Worked Problems in Binding an Acidic, Methionine-Studded Helix Surface

The target is the acyl carrier protein of an unclassified Candidatus Epulonipiscium, a small helical protein. The site poses a mixed chemical problem: greasy side chains lie among many acids, so a binder must bury the first and answer the charge of the second. Structures and outcomes here are all computed; which way each substitution shifts binding is a prediction that no measurement has confirmed.

Target sequence: MTFDKVKEIISNNLNIPISKIKLKSRLLHDFNADSLDLYQIVMNIEMDFDFEIDEKDIYKIKRVQDIVFIIDDKLSTDIDKKTENF

Starting binder, a minibinder of 82 residues: MSKLVKRMAKRIRHFLKHQGEDYEPFADEFEEFLRQFGTIEEALEFFQEFKEFIRAVAALSAEERIEAFPEFMRRLRERRRQ

A model of the two together, with the target as the first chain:
């Protein structure tokens, strides 16, 4: 579910077929995504999921799974608290 | 201005500072432009244009990039009015 949404965002922003996007895919190495591409993907995620990704976490993103982990962690935290812009 | 648009402005400013001093004077103008967006969706379309501009001017000299910026902003403002 989270992975499916992340695949769609990456596919649309980088023009990569969804079938080529795997959890372990490296954004820079496998898809040639630069820092602007990464910011764009992150901002689309923040919009779709309605939360904020801290800059320190953005700099740690190397693989698709890193994004999925950030989202799942935020969603787990939101379930434990009232849903608010965090 | 939404929190997402505000974060976009900060990320653009951060990026521009890392590109060099010749980009830094544009950060205030980009931020002012972004304040005019009513939705984050509109601002994200601008970000795509910004990416294309940065890539197009990457091989130019600092003076040429400074001269290219006003035309880029003019095009963006024209597009927004439509």
């Amino acid at each position: 579910m989270t992975f499916d949404k992340v695949k769609e965002i990456i596919s649309n922003n980088l023009n990569i077929p969804i079938s080529k996007i795997k959890l372990k895919s490296r954004l820079l190495h496998d898809f040639n995504a630069d820092s602007l591409d990464l910011y764009q993907i992150v901002m689309n995620i923040e919009m779709d999921f309605d939360f904020e990704i801290d800059e320190k976490d953005i700099y740690k993103i190397k693989r698709v799974q890193d994004i999925v982990f950030i989202i799942d962690d935020k969603l787990s935290t939101d379930i434990d608290k009232k849903t608010e812009n965090f | 201005m939404s929190k997402l648009v505000k974060r976009m402005a900060k990320r653009i400013r951060h990026f521009l500072k890392h590109q060099g001093e010749d980009y830094e004077p544009f950060a205030d103008e980009f931020e002012e432009f972004l304040r005019q967006f009513g939705t984050i969706e509109e601002a994200l379309e601008f970000f795509q244009e910004f990416k294309e501009f940065i890539r197009a001017v990457a091989a130019l000299s600092a003076e040429e990039r400074i001269e290219a910026f006003p035309e880029f902003m003019r095009r963006l403002r024209e597009r927004r009015r439509q």

On the target, Leu36, Met43 and Met47 offer hydrophobic surface, while Asp34, Asp37, Glu46, Glu52 and Glu55 supply negative charge. The binder meets them with helix 1 and helix 3. Each mutant below is built on the incumbent, the best design so far, and compared with it. The starting binder is the first incumbent.

1. Q: The first mutant carries p.Arg11Val in helix 1 and p.Arg55Tyr in helix 3. Binder Arg11 lies against target Tyr39, forms salt bridges with Glu46 and Glu55, and hydrogen-bonds to the backbone of Ile53. Binder Arg55 forms salt bridges with Asp34 and Asp37. Can an aliphatic and an aromatic side chain stand in for two cations?

A: The mutant ranks far worse, and the incumbent stays. The model no longer places the binder on the target with confidence, so no new contacts can be read. Both substitutions remove positive charge that faces acids, which probably hurts, but the pair does not show which matters more.

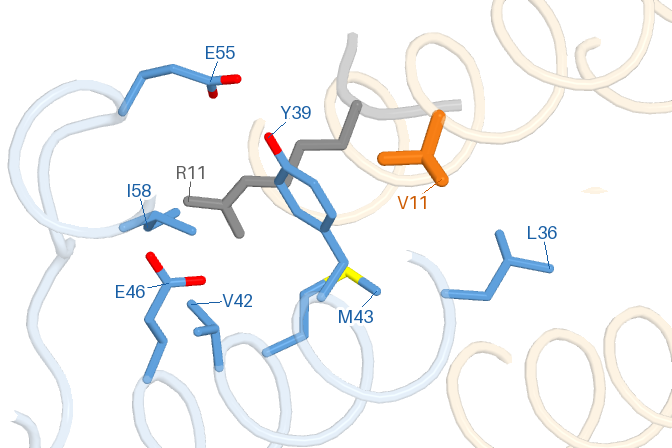
Close-up of p.Arg11Val, with the old side chain in gray, the new one in orange and target residues Leu36, Tyr39, Val42, Met43, Glu46, Glu55 and Ile58 in blue. Only one of the repeated predictions is pictured each time, with dashes for its possible hydrogen bonds; the discussion ignores those that don't recur across predictions.

2. Q: Now p.Leu44Val joins p.Arg55Phe, both in helix 3. Binder Leu44 rests on target Met43 and Met47; Arg55 holds its salt bridges with Asp34 and Asp37. What follows from trimming the first and making the second aromatic?

A: A large predicted loss follows, and the incumbent is retained. Again the docking is too uncertain to assign contacts to Val44 or Phe55. Valine fills less space beside the methionines and phenylalanine carries no charge for the aspartates; either could plausibly contribute, and this mutant cannot separate them.

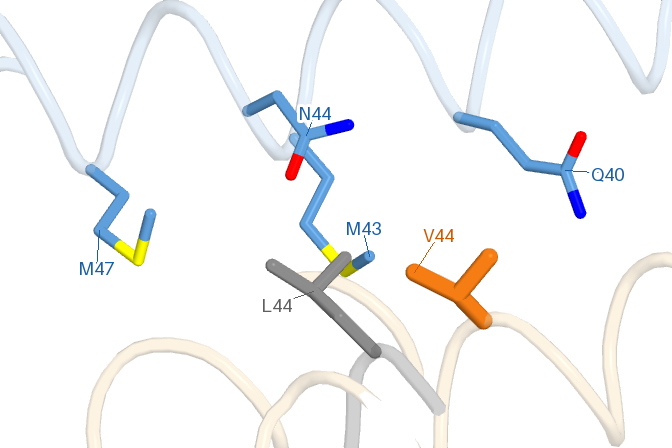
Close-up of p.Leu44Val, with target residues Gln40, Met43, Asn44 and Met47 drawn.

3. Q: This mutant combines p.Arg11Gln with p.Arg55Met. The same two arginines are replaced, Arg11 with its contacts to Tyr39, Glu46, Glu55 and Ile53, and Arg55 with its aspartate partners. Is a polar side chain at 11 and a long, flexible one at 55 enough?

A: The modelled interaction gets much weaker, so neither substitution is kept. The binder's placement is once more unreliable, leaving no contacts to compare. Glutamine can hydrogen-bond but is neutral, as is methionine, so lost charge is the likeliest common thread, though not a proven one.

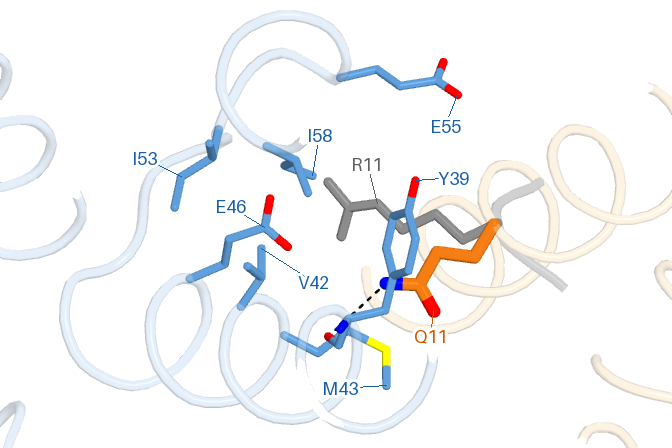
Close-up of p.Arg11Gln, with target residues Tyr39, Val42, Met43, Glu46, Ile53, Glu55 and Ile58 drawn.

4. Q: Consider p.Leu44Ser alone. Leu44, in helix 3, covers target Met43 and Met47. How does the interface respond to a small polar side chain there?

A: The mutant scores below the incumbent, which stays. Ser44 still meets Met43 but loses Met47. Elsewhere, binder Arg11 gains contact with Ile58 and Phe15 with Ser35, without rescuing the ranking. The likely reason is that serine is too small and too polar to replace leucine's hydrophobic cover.

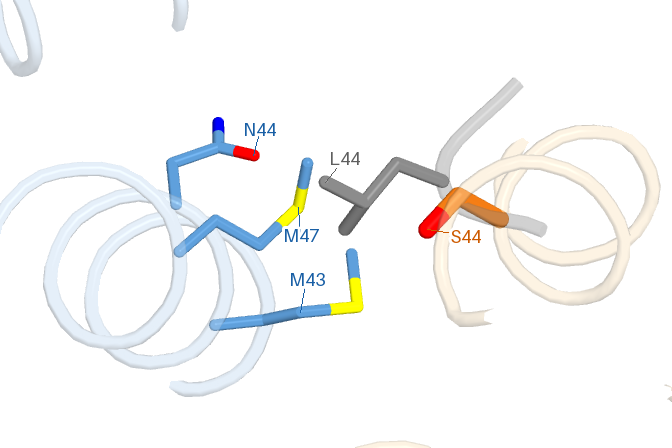
Close-up of p.Leu44Ser, with target residues Met43, Asn44 and Met47 drawn.

5. Q: Here p.Arg11Thr is tested by itself. Arg11 of helix 1 touches Tyr39, pairs with Glu46 and Glu55, and reaches the backbone of Ile53. What can a short, neutral side chain preserve?

A: It is predicted to impair binding, and the arginine is kept. Thr11 retains only the contact with Tyr39. Binder Arg7 takes up a hydrogen bond to the Ile53 backbone and lies against Glu46, but loses its packing on Glu52; Leu4 loses Glu46, and Phe15 gains Ser35. Since this substitution stands alone, the loss can be tied to position 11, probably through the missing charge and reach.

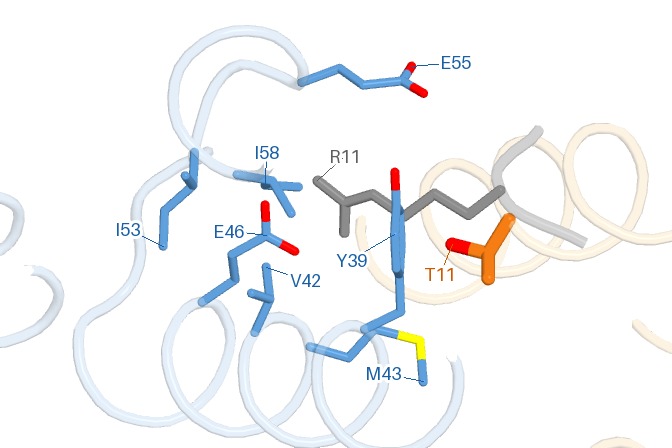
Close-up of p.Arg11Thr, with target residues Tyr39, Val42, Met43, Glu46, Ile53, Glu55 and Ile58 drawn.

6. Q: Near the start of helix 1, p.Leu4Phe enlarges a hydrophobic side chain. Leu4 contacts target Glu46 and Met47. Does an aromatic ring suit this place?

A: Yes, by prediction: the mutant ranks better and becomes the new incumbent, carrying Phe4 forward. Phe4 now packs against Met43 in place of the former contacts. A broad, nonpolar ring is a reasonable match for a methionine, which may explain the gain.

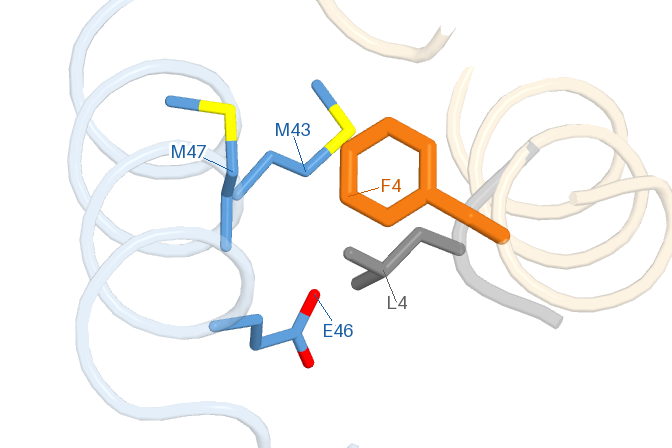
Close-up of p.Leu4Phe, with target residues Met43, Glu46 and Met47 drawn.

7. Q: Two more helix 1 positions change together, p.Lys3Glu and p.Arg7Ile. Lys3 only grazes target Glu52, while Arg7 forms salt bridges with Glu46 and Glu52 and also lies along Glu52. What happens when one cation becomes an acid and the other becomes aliphatic?

A: The mutant ranks far worse, and the Phe4 design remains the incumbent. The model finds no trustworthy placement, so the new side chains have no contacts to report. Replacing positive charge beside two glutamates is probably unfavorable, but the blame cannot be divided between the positions.

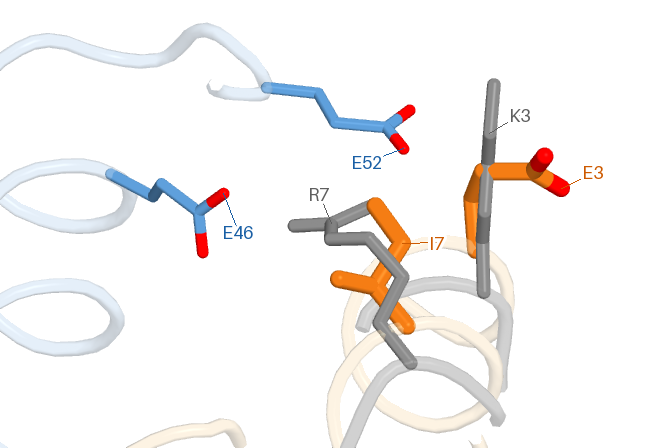
Close-up of p.Arg7Ile and p.Lys3Glu, with target residues Glu46 and Glu52 drawn.

8. Q: In helix 3, p.Ile40Asp comes with p.Phe47Leu. Ile40 sits on target Met47; Phe47 spreads over Leu36, Tyr39, Gln40 and Met43. Can the site accept an acid at one position and a smaller hydrophobe at the other?

A: It can, according to the model: there is a predicted gain, and both substitutions enter the new incumbent. Asp40 merely brushes Met47, and Leu47 keeps only Gln40. Phe4 adds Met47 and Leu44 adds Asn44, while Ile54 drops Leu36. These contacts do not clearly explain the improvement, nor can it be credited to either substitution alone.

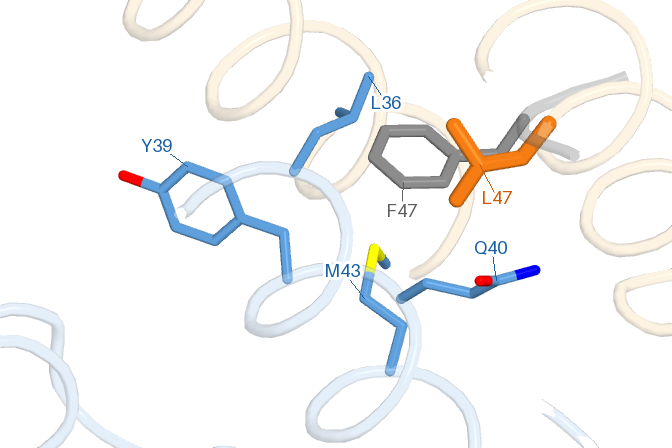
Close-up of p.Phe47Leu, with target residues Leu36, Tyr39, Gln40 and Met43 drawn.

9. Q: Next come p.Arg11Val and p.Arg55His. In this incumbent, Arg11 touches Tyr39, Met43 and Glu55, with salt bridges to Glu46 and Glu55 and a hydrogen bond to the Ile53 backbone. Arg55 still pairs with Asp34 and Asp37. Does histidine at 55 make valine at 11 tolerable?

A: No; the mutant scores far below the incumbent, which is unchanged. Confidence in the docked arrangement is lost, and contacts with it. Valine cannot supply the charge of Arg11, a likely cause, but the part played by His55 stays open.

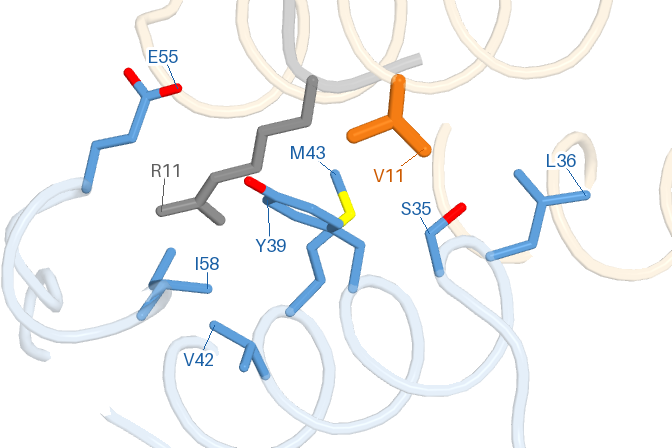
Close-up of p.Arg11Val, with target residues Ser35, Leu36, Tyr39, Val42, Met43, Glu55 and Ile58 drawn.

10. Q: This mutant pairs p.Met8Ala in helix 1 with p.Lys51Leu in helix 3. Met8 covers target Met43. Lys51 lies over Leu36, Asp37 and Gln40, forms a salt bridge with Asp37 and hydrogen-bonds to Gln40. What do a smaller residue and an uncharged one do here?

A: The modelled interaction gets far weaker, and both original residues stay. No dependable pose remains from which to read contacts. Lost bulk at 8 and lost charge at 51 are both plausible causes, and the mutant does not tell them apart.

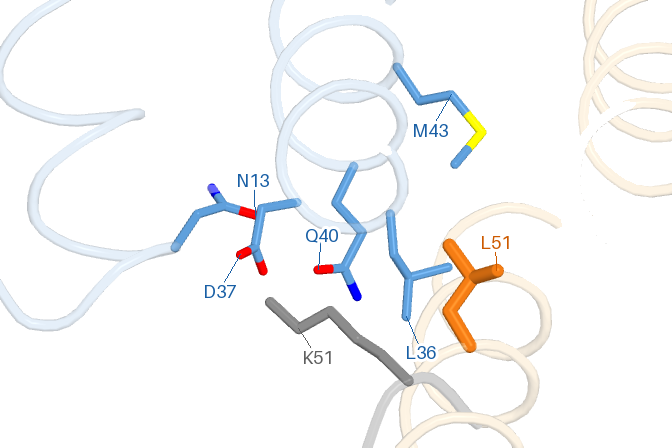
Close-up of p.Lys51Leu, with target residues Asn13, Leu36, Asp37, Gln40 and Met43 drawn.

11. Q: Position 47 is revisited with p.Leu47Trp. Leu47 in helix 3 contacts only target Gln40. Would a large aromatic side chain use the surface better?

A: Despite richer contacts, it ranks far worse, and Leu47 is kept. Trp47 reaches Tyr39, Gln40 and Met43 and hydrogen-bonds to the backbone of Leu36. Ile54 regains Leu36, while Lys51 loses its packing on Asp37. The contact changes do not account for so large a predicted loss; tryptophan's bulk may strain the fit.

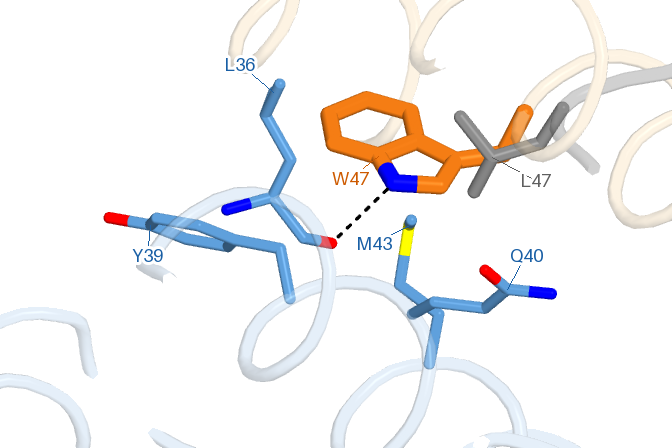
Close-up of p.Leu47Trp, with target residues Leu36, Tyr39, Gln40 and Met43 drawn.

12. Q: A quieter change is p.Met8Ile in helix 1, where Met8 rests on target Met43. Are two hydrophobic side chains of similar size interchangeable?

A: Not here: the mutant ranks worse, so methionine remains. Ile8 still touches Met43, and Phe4 even gains Glu46. The contacts give no explanation; isoleucine's branched, less flexible shape is one possible reason.

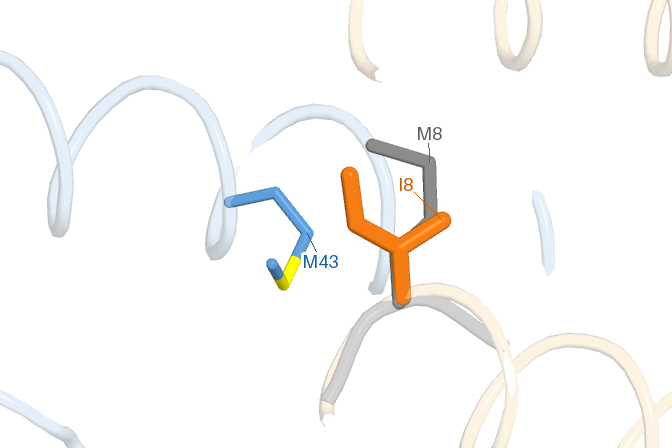
Close-up of p.Met8Ile, with target residue Met43 drawn.

13. Q: Now p.Arg7Tyr in helix 1 is combined with p.Lys51Asn in helix 3. Arg7 pairs with Glu46 and Glu52 and packs along Glu52; Lys51 pairs with Asp37, hydrogen-bonds to Gln40, and covers Leu36, Asp37 and Gln40. Can neutral polar groups serve instead?

A: A large predicted loss is the answer, and the incumbent survives. The binder is not docked reliably, so neither new side chain has a readable role. Two positive charges facing acids are gone, which probably matters, with the individual shares unknown.

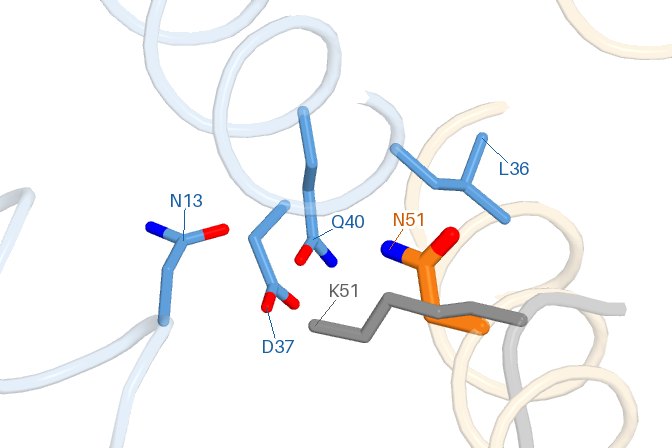
Close-up of p.Lys51Asn, the variant laid onto the earlier design's pose, with target residues Asn13, Leu36, Asp37 and Gln40 drawn.

14. Q: Another single substitution, p.Arg11Tyr, puts an aromatic ring where Arg11 touches Tyr39, Met43 and Glu55, pairs with Glu46 and Glu55, and reaches the Ile53 backbone. Does size compensate for charge?

A: It does not; the mutant scores far below the incumbent, and Arg11 stays. The predicted placement loses its confidence, so Tyr11 has no assignable contacts. The simplest inference is that a neutral ring cannot answer the two glutamates as arginine does.

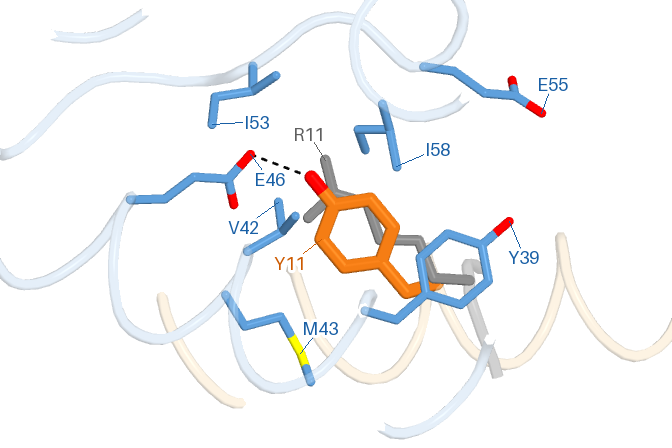
Close-up of p.Arg11Tyr, with target residues Tyr39, Val42, Met43, Glu46, Ile53, Glu55 and Ile58 drawn.

15. Q: Here p.Lys10Arg in helix 1 accompanies p.Arg55His in helix 3. Lys10 has no lasting contact with the target, while Arg55 forms salt bridges with Asp34 and Asp37. What does exchanging one cation for another, and arginine for histidine, achieve?

A: The pair is predicted to improve binding and is carried into the new incumbent. Arg10 forms a salt bridge with Glu55, and His55 hydrogen-bonds to Asp34. Phe15 also gains Asp34, and Ile54 gains Leu36. The new charge pair at 10 is a sensible contributor, but the gain belongs to the two substitutions together.

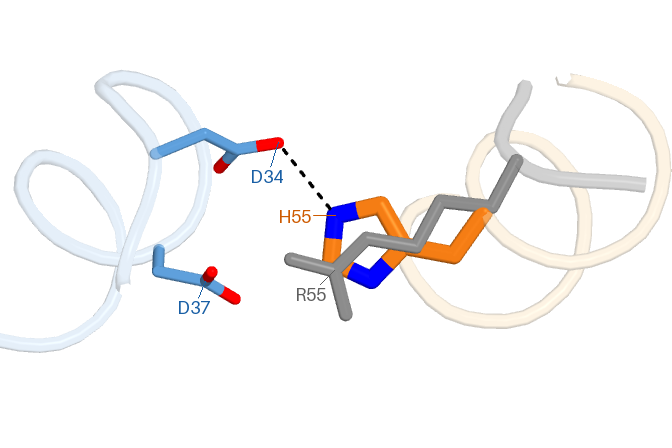
Close-up of p.Arg55His, with target residues Asp34 and Asp37 drawn.

16. Q: Two residues without lasting target contacts change next: p.Gln19Glu in helix 1 and p.Arg75Gln in helix 4. Is anything at stake?

A: Something is, since the mutant ranks worse and the incumbent holds. Glu19 acquires a hydrogen bond to target Ser35, and Phe50 gains Leu36, but Phe15 loses Asp34 and Ser35. Gln75 still makes no lasting contact. Both substitutions make the binder more negative, which may suit an acidic target poorly; their separate effects are unknown.

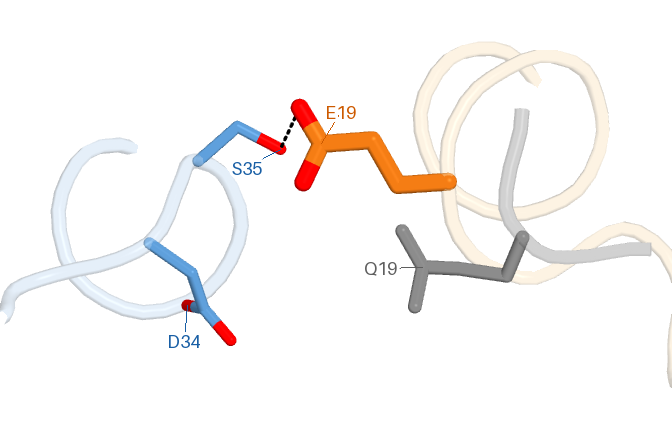
Close-up of p.Gln19Glu, with target residues Asp34 and Ser35 drawn.

17. Q: The last mutant joins p.Arg11Met in helix 1 to p.Glu41Leu in helix 3. Arg11 has its contacts with Tyr39, Met43 and Glu55, its salt bridges with Glu46 and Glu55, and its bond to the Ile53 backbone; Glu41 lies on Met47. Can added greasiness pay for lost charge?

A: The modelled interaction becomes much weaker, and neither substitution is adopted. Met11 keeps Tyr39 and Met43 but not the acids, and Leu41 keeps Met47. Arg7 gains the Ile53 backbone and Phe50 gains Leu36, while Phe15 loses Asp34 and Asp40 loses Met47. Missing charge at 11 is the likely weakness, although Leu41 cannot be cleared.

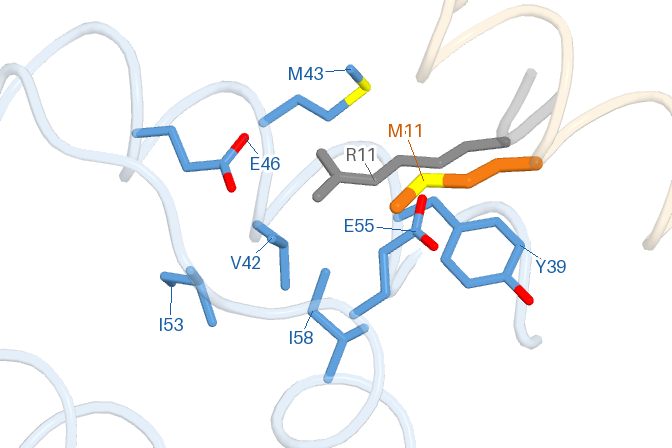
Close-up of p.Arg11Met, with target residues Tyr39, Val42, Met43, Glu46, Ile53, Glu55 and Ile58 drawn.

The best design overall is therefore the incumbent from problem 15, with Phe4, Arg10, Asp40, Leu47 and His55. It ranks far better than the starting binder.

Final binder: MSKFVKRMARRIRHFLKHQGEDYEPFADEFEEFLRQFGTDEEALEFLQEFKEFIHAVAALSAEERIEAFPEFMRRLRERRRQ

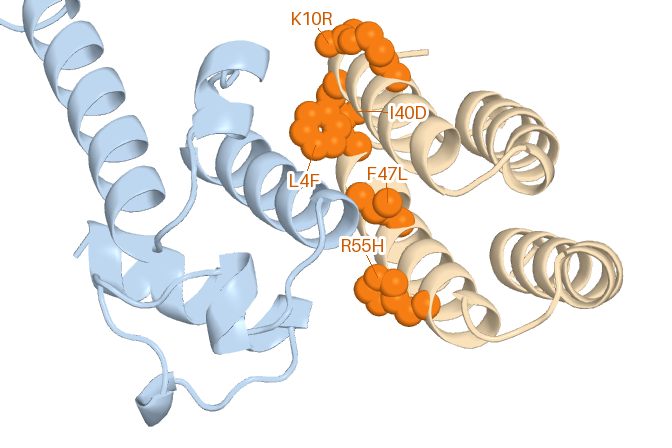
The whole final complex, with the target in pale blue, the binder in pale orange and the side chains that differ from the start as orange spheres.

What does this target want from a binder? The predictions favor a positively charged edge beside a hydrophobic core. The clearest need is arginine at 11, facing Glu46 and Glu55: no replacement tried there ranks well, and threonine and tyrosine fail on their own. Arg7 and Lys51 appear to play similar parts near Glu46, Glu52 and Asp37, but their replacements were tested only in pairs. Arginine at 10 and histidine at 55 work together; His55 also appears in a failed pair with Val11, so its own value is unsettled.

Around Met43 and Met47, the predictions favor phenylalanine at 4, methionine at 8 and leucine at 44. Isoleucine at 8 and serine at 44 each rank worse alone. At 47, leucine is preferred to tryptophan, a warning that more contacts need not mean a better predicted interface; its advantage over phenylalanine is tied up with Asp40. That aspartate shows that an acid is not excluded everywhere, though its own effect is unknown. The changes to avoid are neutral side chains in place of Arg11, small polar ones at 44 and oversized ones at 47, with caution about adding negative charge or removing positive charge elsewhere.